# Design review: an antibody Fv against a Pseudomonas DUF2345 domain-containing protein

Target, from a Pseudomonas DUF2345 domain-containing protein: MGLAIKHQHDLVAILAAGASLELSAKAKHQHDLVALATAAKTGGSHLTLSDISIKPQHDLIAIATAGKGHVTLRD

Starting Fv, numbered sequentially along each chain: VH: EVQLVQSGAEVKKPGASVKVSCKASGYDFTSYAIHWVRQAPGQGLEWIGGINIDLGLSIYRRKFQGRVTMTADTSTSTVYMELSSLRSEDTAVYYCARGYSGAFDYWGQGTLVTVSS VL: DVQVTQSPSSLSASVGDRVTITCRSSQSISESLRRRLLSWYLHKPGKAPQLLIYEASKRASGVPDRFSGSGSGTDFTLTISSLQPEDFATYYCMQNANGSLTFGQGTKVEIK

This is the structural model for those sequences.
Amino acid sequence: MGLAIKHQHDLVAILAAGASLELSAKAKHQHDLVALATAAKTGGSHLTLSDISIKPQHDLIAIATAGKGHVTLRD
Amino acid sequence: EVQLVQSGAEVKKPGASVKVSCKASGYDFTSYAIHWVRQAPGQGLEWIGGINIDLGLSIYRRKFQGRVTMTADTSTSTVYMELSSLRSEDTAVYYCARGYSGAFDYWGQGTLVTVSS
Amino acid sequence: DVQVTQSPSSLSASVGDRVTITCRSSQSISESLRRRLLSWYLHKPGKAPQLLIYEASKRASGVPDRFSGSGSGTDFTLTISSLQPEDFATYYCMQNANGSLTFGQGTKVEIK
């Protein structure tokens, strides 16, 4: 996942401008994951997040809610 | 009716810059990303980049990074693409297109940019 | 980078023929992303491209139902069930993934 080392603002710009990403949720703060999901919705793009199995359900719901169908969560 | 209307054809010399406009109408301008796609003679379609108008955030295909700038003017509902340091291989028809669901649902009529000595 | 390859590069067919065009999308991205963000376009000389299919199988507004899209894994198809004279054009697939948007090389469909 070469994109995992990009700064948060770069990932937000990619998604918000309409390009799609697959990213690991590992080593990302919850508020950053929510911002990425929001960017995907805003840009009409898609965000797929992996490595979500250790997150509590309420965190996963917040991400999915922000993405509004523009986010896929997987192991 | 959604429309994207582009500025007219341009003839440029190598090393110059070109700025193509794309005026949007018939929808909420800031709610959709605008992308730019080109087609050189005898070639296929090539994506250049896209812009989120509300946030003013742009991304560019890596080969254009450093030579392209996309901007928007919400007061005129117009997006601009400026390509600098022009080369003969930049001769192409340039299209703006509206992003929708990961695809491009509406397109401008195209702007021919010719780069010749 | 995401690779997108179309086949054939060109074909000739008669009015009324069933035409199938194949697009292979890179395995470096997940199948679900490939399927969700694969689209098809029609492009005639002197005209803007036209969206035919988005999300691999959803027909865009105003597109005749003779156009359909399908596929899974890495292989996606555009089918024209009964070719009409207005369908001669070059067809492109596009994949939106890995922070970029990539078109296939195109398939030129010529009417005999």

All structures and effects on binding described here are computed predictions, not measurements.

Variant 1. With heavy G102R, predicted binding comes out far weaker than for the starting design. The glycine, in CDR-H3, makes a backbone-to-backbone hydrogen bond with target G44. The arginine variant cannot be placed reliably on the target, so its contacts are unknown, but such a close backbone approach probably leaves little room for a long side chain. The starting sequence remains the working design.

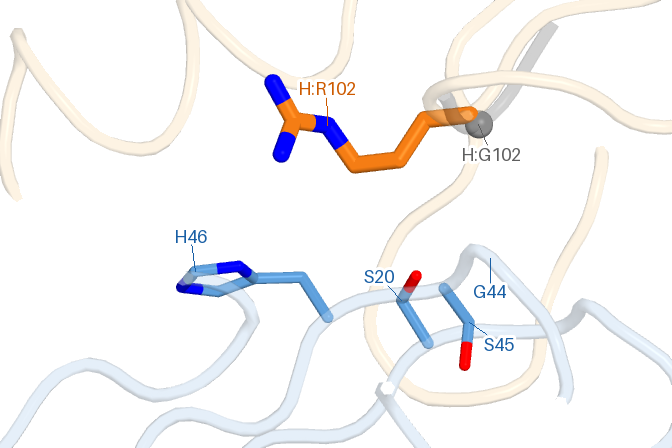
Heavy G102R overlaid on the earlier pose, with the old side chain gray, the new one orange, and target S20, G44, S45 and H46 blue. Each close-up shows one of several predicted models, with close polar atoms joined by dashes; the discussion ignores those that don't recur across predictions.

Variant 2. The sequence containing heavy G102A is predicted to bind more tightly and becomes the working design. Alanine keeps the backbone bond to target G44, while heavy H35 loses its hydrogen bond to the target A17 backbone and light L33 stops resting against target E22. These contacts do not explain the gain. A methyl group may steady the loop while fitting where arginine cannot.

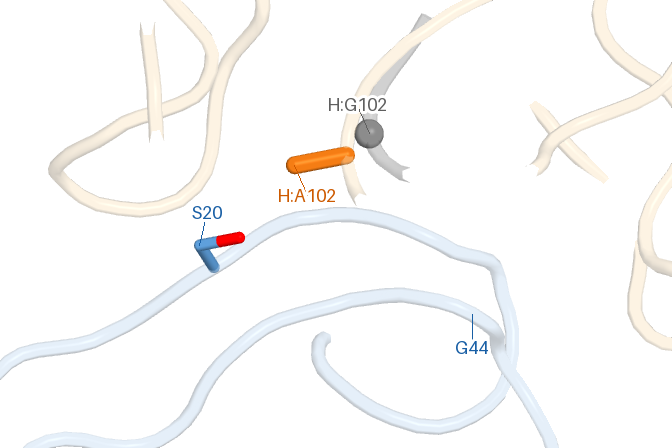
Heavy G102A beside target S20 and G44.

Variant 3. The binder is changed by light R36Q, with no net effect on modelled binding. In the working design, this CDR-L1 arginine lies against target H46 and hydrogen-bonds to both that residue and the target G69 backbone. Glutamine makes no lasting contact, which suggests that those interactions contribute little overall. Arginine stays.

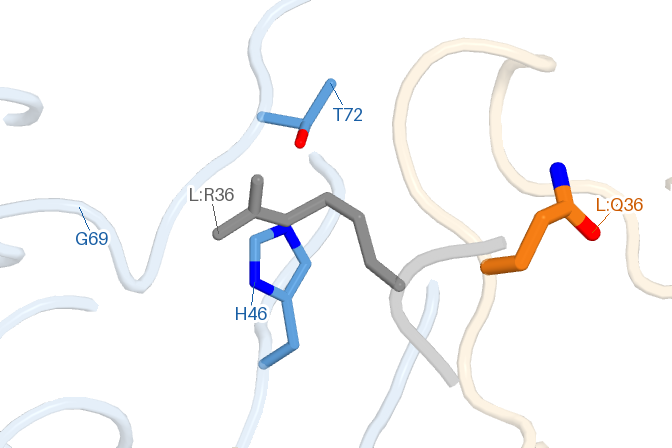
Light R36Q with target H46, G69 and T72.

Variant 4. Light R36K is tried, and predicted binding holds steady. Lysine keeps the positive charge and the packing against target H46 but loses both hydrogen bonds. Elsewhere, heavy S101 gains a backbone bond with target G44 and light L33 returns to target E22, perhaps offsetting any small loss. The mutation is not kept.

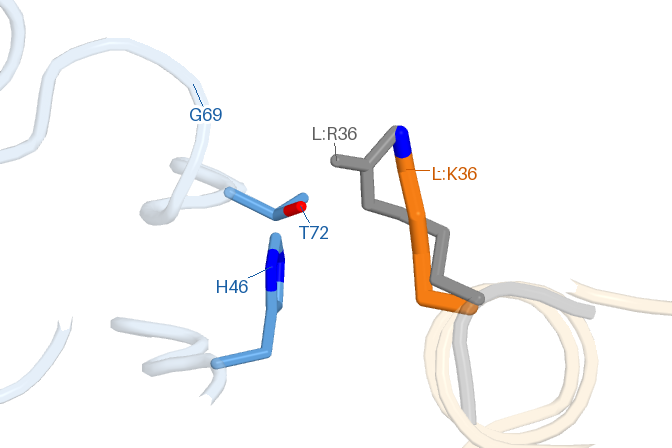
Light R36K with target H46, G69 and T72.

Variant 5. The light N96D variant is predicted to be a far weaker binder than the working design. The CDR-L3 asparagine hydrogen-bonds to the backbone of target G18 and S20 and to the S20 side chain. Aspartate keeps the S20 bonds and sits against target A19 and S20, but loses the G18 bond. The likely problem is that a carboxylate cannot donate a hydrogen bond as the amide does, and its charge is costly to bury. Asparagine stays.

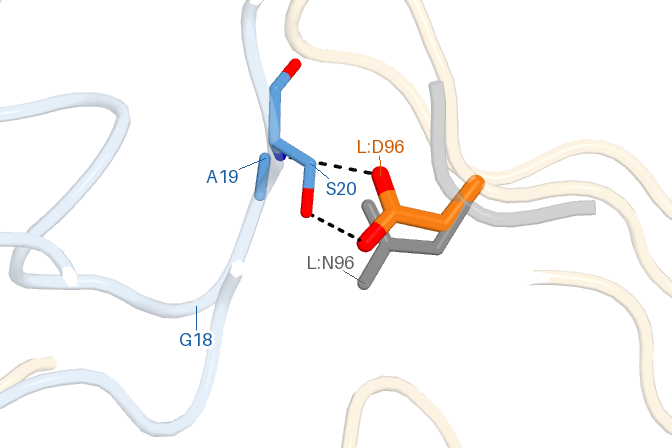
Light N96D with target G18, A19 and S20.

Variant 6. For heavy L57F, heavy A102S and light N98F together, the computed binding outlook is strongly negative. Heavy F57, in CDR-H2, rests on target A13 as leucine does. Heavy S102 keeps the target G44 bond and adds one to target S20. Light F98, in CDR-L3, loses the asparagine's backbone bond with target S20 and only grazes it. New hydrogen bonds from heavy H35, heavy S101 and light N96 do not rescue the variant. Disturbed backbone pairing is a plausible cause, but the three effects are not separated here. None of the mutations is kept.

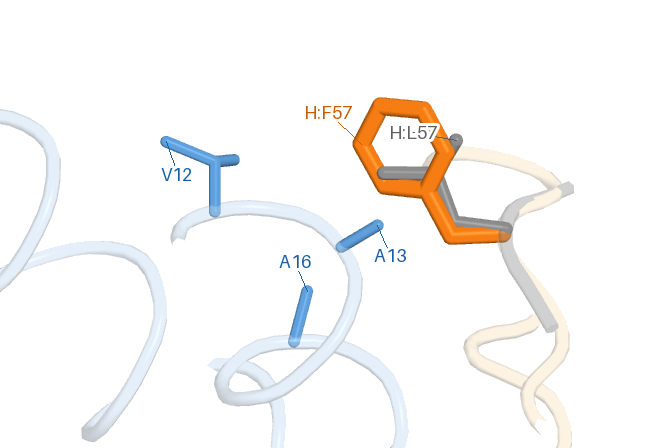
Heavy L57F with target V12, A13 and A16.

Variant 7. With heavy L57F alone, modelled binding comes out weaker than for the working design. The ring keeps leucine's contact with target A13 and also reaches target H9, while light L33 gains packing against target E22 and light R36 a hydrogen bond to target T72. Added contacts do not account for a loss, though the rigid ring may fit this helix less well. The drop is smaller than in variant 6, suggesting that the other mutations there add to the damage. Leucine stays.

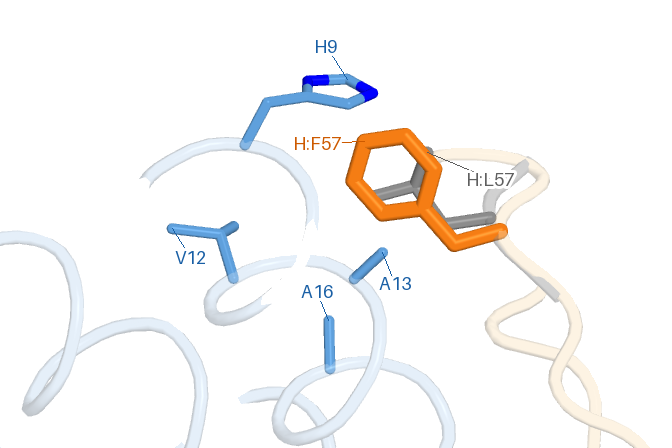
Heavy L57F with target H9, V12, A13 and A16.

Variant 8. The sequence containing heavy G99K, light N96S and light G99A is predicted to bind far more loosely and is set aside. In the working design, heavy G99 in CDR-H3 has no stable target contact, light N96 bonds to target G18 and S20, and light G99 pairs its backbone with that of target S20. The variant has no reliable modelled placement. Serine may be too short to replace the asparagine, or lysine may crowd CDR-H3, but neither is tested alone.

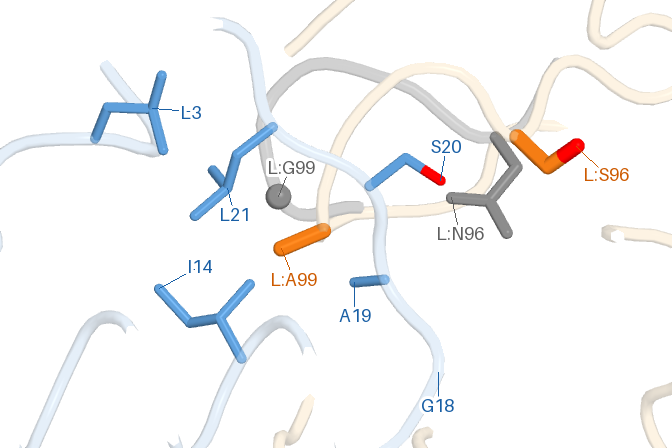
Light G99A and N96S overlaid on the earlier pose, with target L3, I14 and G18 through L21.

Variant 9. The binder is changed by light S30K, N96Y and L101F, and a large predicted impairment follows. Beforehand, light S30 only brushes target E22 and R74, light N96 bonds to target G18 and S20, and light L101 rests on target A19. The new complex is too uncertain for its contacts to be read. Two added aromatic rings may overfill the space beside CDR-L3, though no single mutation can be blamed. The working design is unchanged.

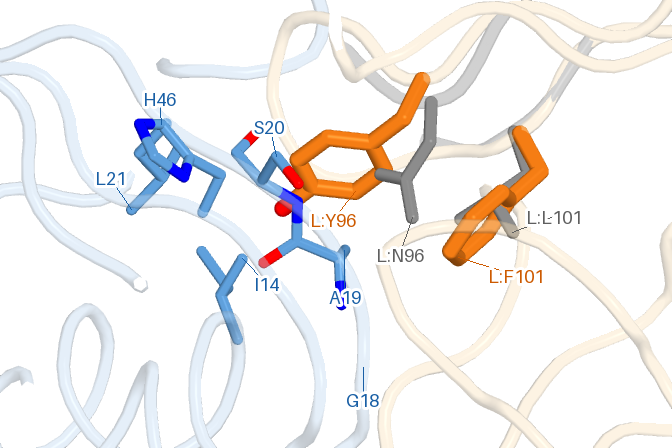
Light N96Y and L101F overlaid on the earlier pose, with target I14, G18 through L21, and H46.

Variant 10. Heavy I51L, heavy S101R and light L33F are tried together, and predicted binding rises. Heavy position 51 has only marginal contact with target A17 either way. Where heavy S101 skims target G44, arginine forms a backbone bond with it, hydrogen-bonds to the target G69 backbone and lies against target H70. Light L33 scarcely reaches target H46 and T48, whereas phenylalanine covers target S20, L21, E22 and T48. Light N96 also gains packing against target A19. Either enlarged side chain could underlie the gain, and all three mutations enter the working design.

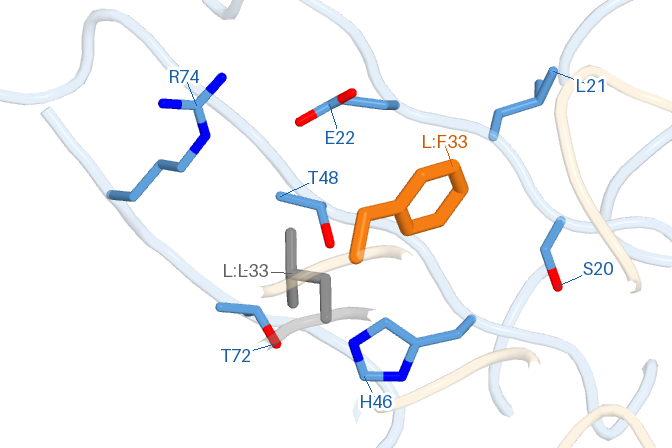
Light L33F with target S20, L21, E22, H46, T48, T72 and R74.

Variant 11. The light F33L variant is about equal to the working design in predicted binding. Restoring leucine shrinks the ring's broad footprint to target E22 alone, at no evident cost. The gain in variant 10 therefore probably comes from the heavy mutations. The contacts point to S101R, although it is not separated from I51L. Phenylalanine stays.

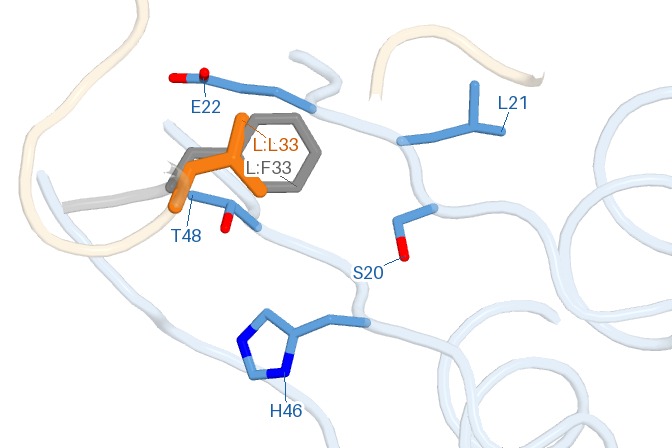
Light F33L with target S20, L21, E22, H46 and T48.

Variant 12. For light L37G, the computed binding outlook is positive, and the mutation joins the working design. This CDR-L1 leucine makes only glancing contact with target S20, and glycine has no persistent contact, so the contacts offer no explanation. Removing the side chain may relieve crowding or let the loop settle more easily.

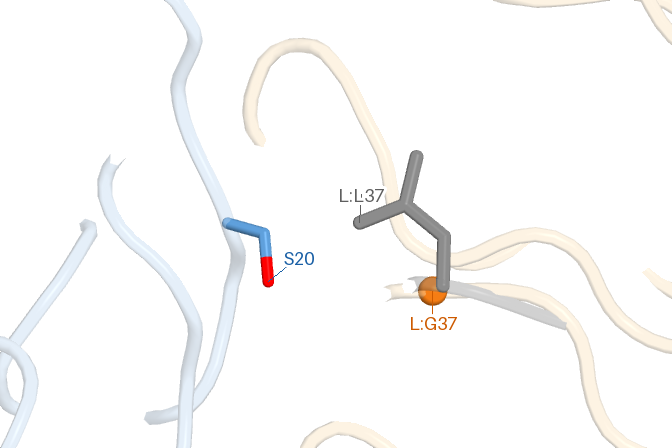
Light L37G beside target S20.

Variant 13. With light G99A, predicted binding comes out about equal to that of the working design. Alanine preserves the backbone bond with target S20 and adds contact with target I14, without benefit. Its tolerance here suggests that the other two mutations drive the loss in variant 8, though the surrounding sequence now differs. Glycine stays.

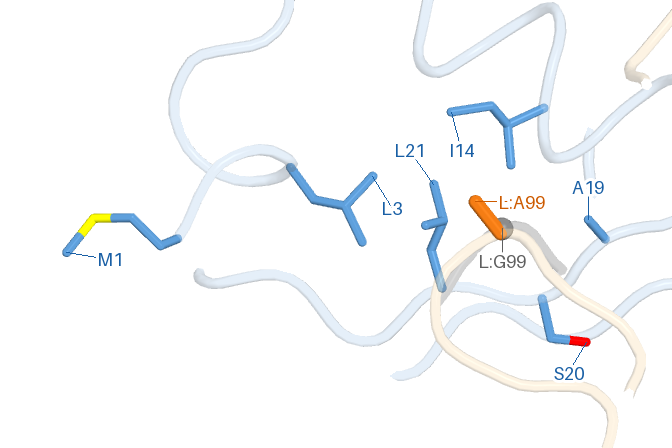
Light G99A with target M1, L3, I14, A19, S20 and L21.

Variant 14. The sequence containing light L101V is expected to bind with about the same tightness. The shorter valine gives up leucine's packing against target A19, so this CDR-L3 contact appears dispensable. The mutation is not kept.

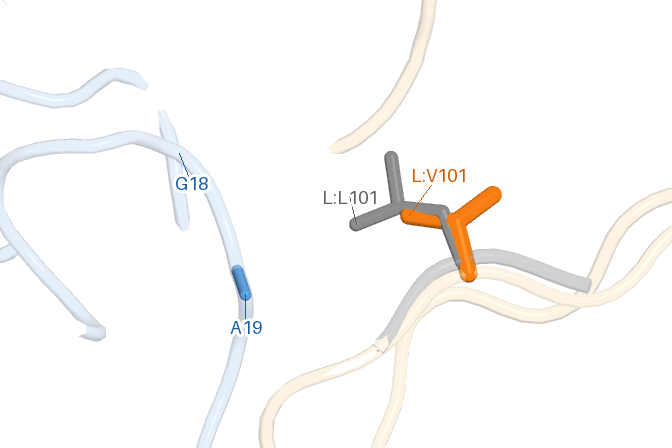
Light L101V with target G18 and A19.

Variant 15. The binder is changed by light F33I, with no net effect predicted. Isoleucine still covers target L21, E22 and T48 but loses target S20, while light S32 gains a hydrogen bond to target T48. As with leucine, an aliphatic side chain seems to serve as well as the ring. Phenylalanine stays.

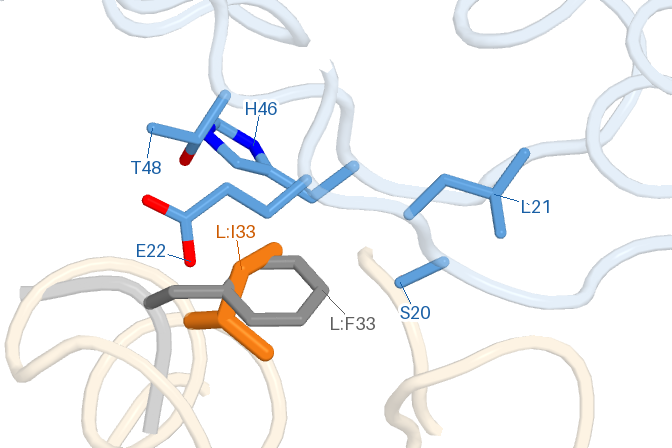
Light F33I with target S20, L21, E22, H46 and T48.

Variant 16. Light R36K is tried on the current working design, and modelled binding holds steady. Both side chains lie against target H46, again suggesting that arginine's guanidinium group is not needed here. The mutation is not kept.

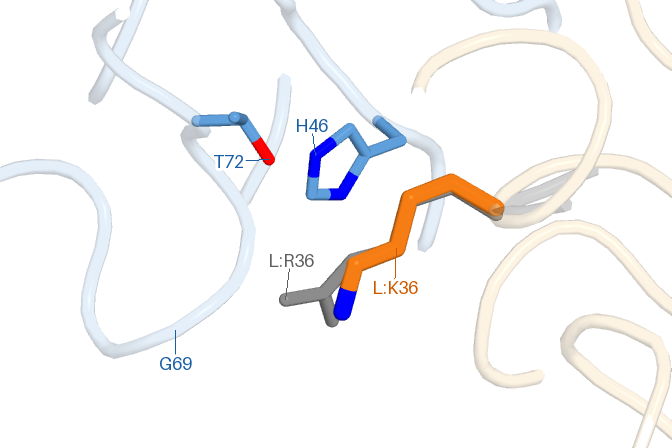
Light R36K beside target H46, G69 and T72.

The best design is variant 12, which carries heavy I51L, S101R and G102A with light L33F and L37G. It is predicted to bind far better than the start, and its interface is modelled with confidence.

Final design: VH: EVQLVQSGAEVKKPGASVKVSCKASGYDFTSYAIHWVRQAPGQGLEWIGGLNIDLGLSIYRRKFQGRVTMTADTSTSTVYMELSSLRSEDTAVYYCARGYRAAFDYWGQGTLVTVSS VL: DVQVTQSPSSLSASVGDRVTITCRSSQSISESFRRRGLSWYLHKPGKAPQLLIYEASKRASGVPDRFSGSGSGTDFTLTISSLQPEDFATYYCMQNANGSLTFGQGTKVEIK

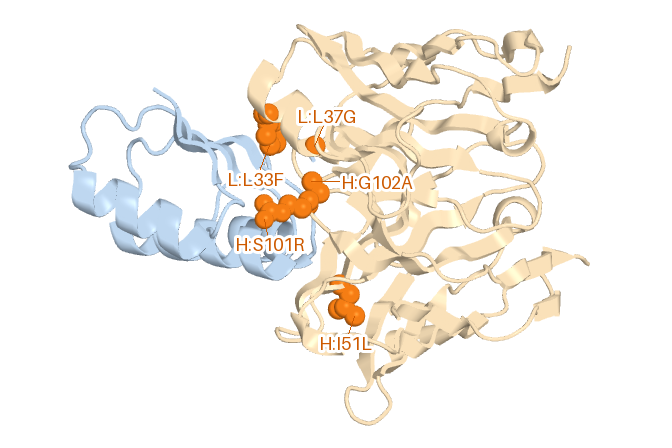
The final complex, with the target pale blue, the binder pale orange and the side chains that differ from the start as orange spheres.

The predictions favor a binder that hydrogen-bonds to the backbone of the target's loops. Along target G18 to S20, that means a neutral amide at light 96 and intact backbone pairing from light 98 and 99. At target G44, it means a small residue at heavy 102, with alanine preferred over glycine, and probably an arginine at heavy 101 reaching target G69 and H70. Around the target helix, heavy N52 bonds to the A16 backbone, while the aliphatic heavy L57 and I59 cover target A13, I14, A17 and A19.

CDR-L1 is more permissive in the predictions: light 33 accepts phenylalanine, leucine or isoleucine, light 36 accepts arginine, lysine or glutamine, and light 37 does better as glycine than as leucine. The predictions argue against arginine at heavy 102, phenylalanine at heavy 57 and aspartate at light 96. Other replacements at light 96 also deserve caution, though they are seen only alongside further mutations.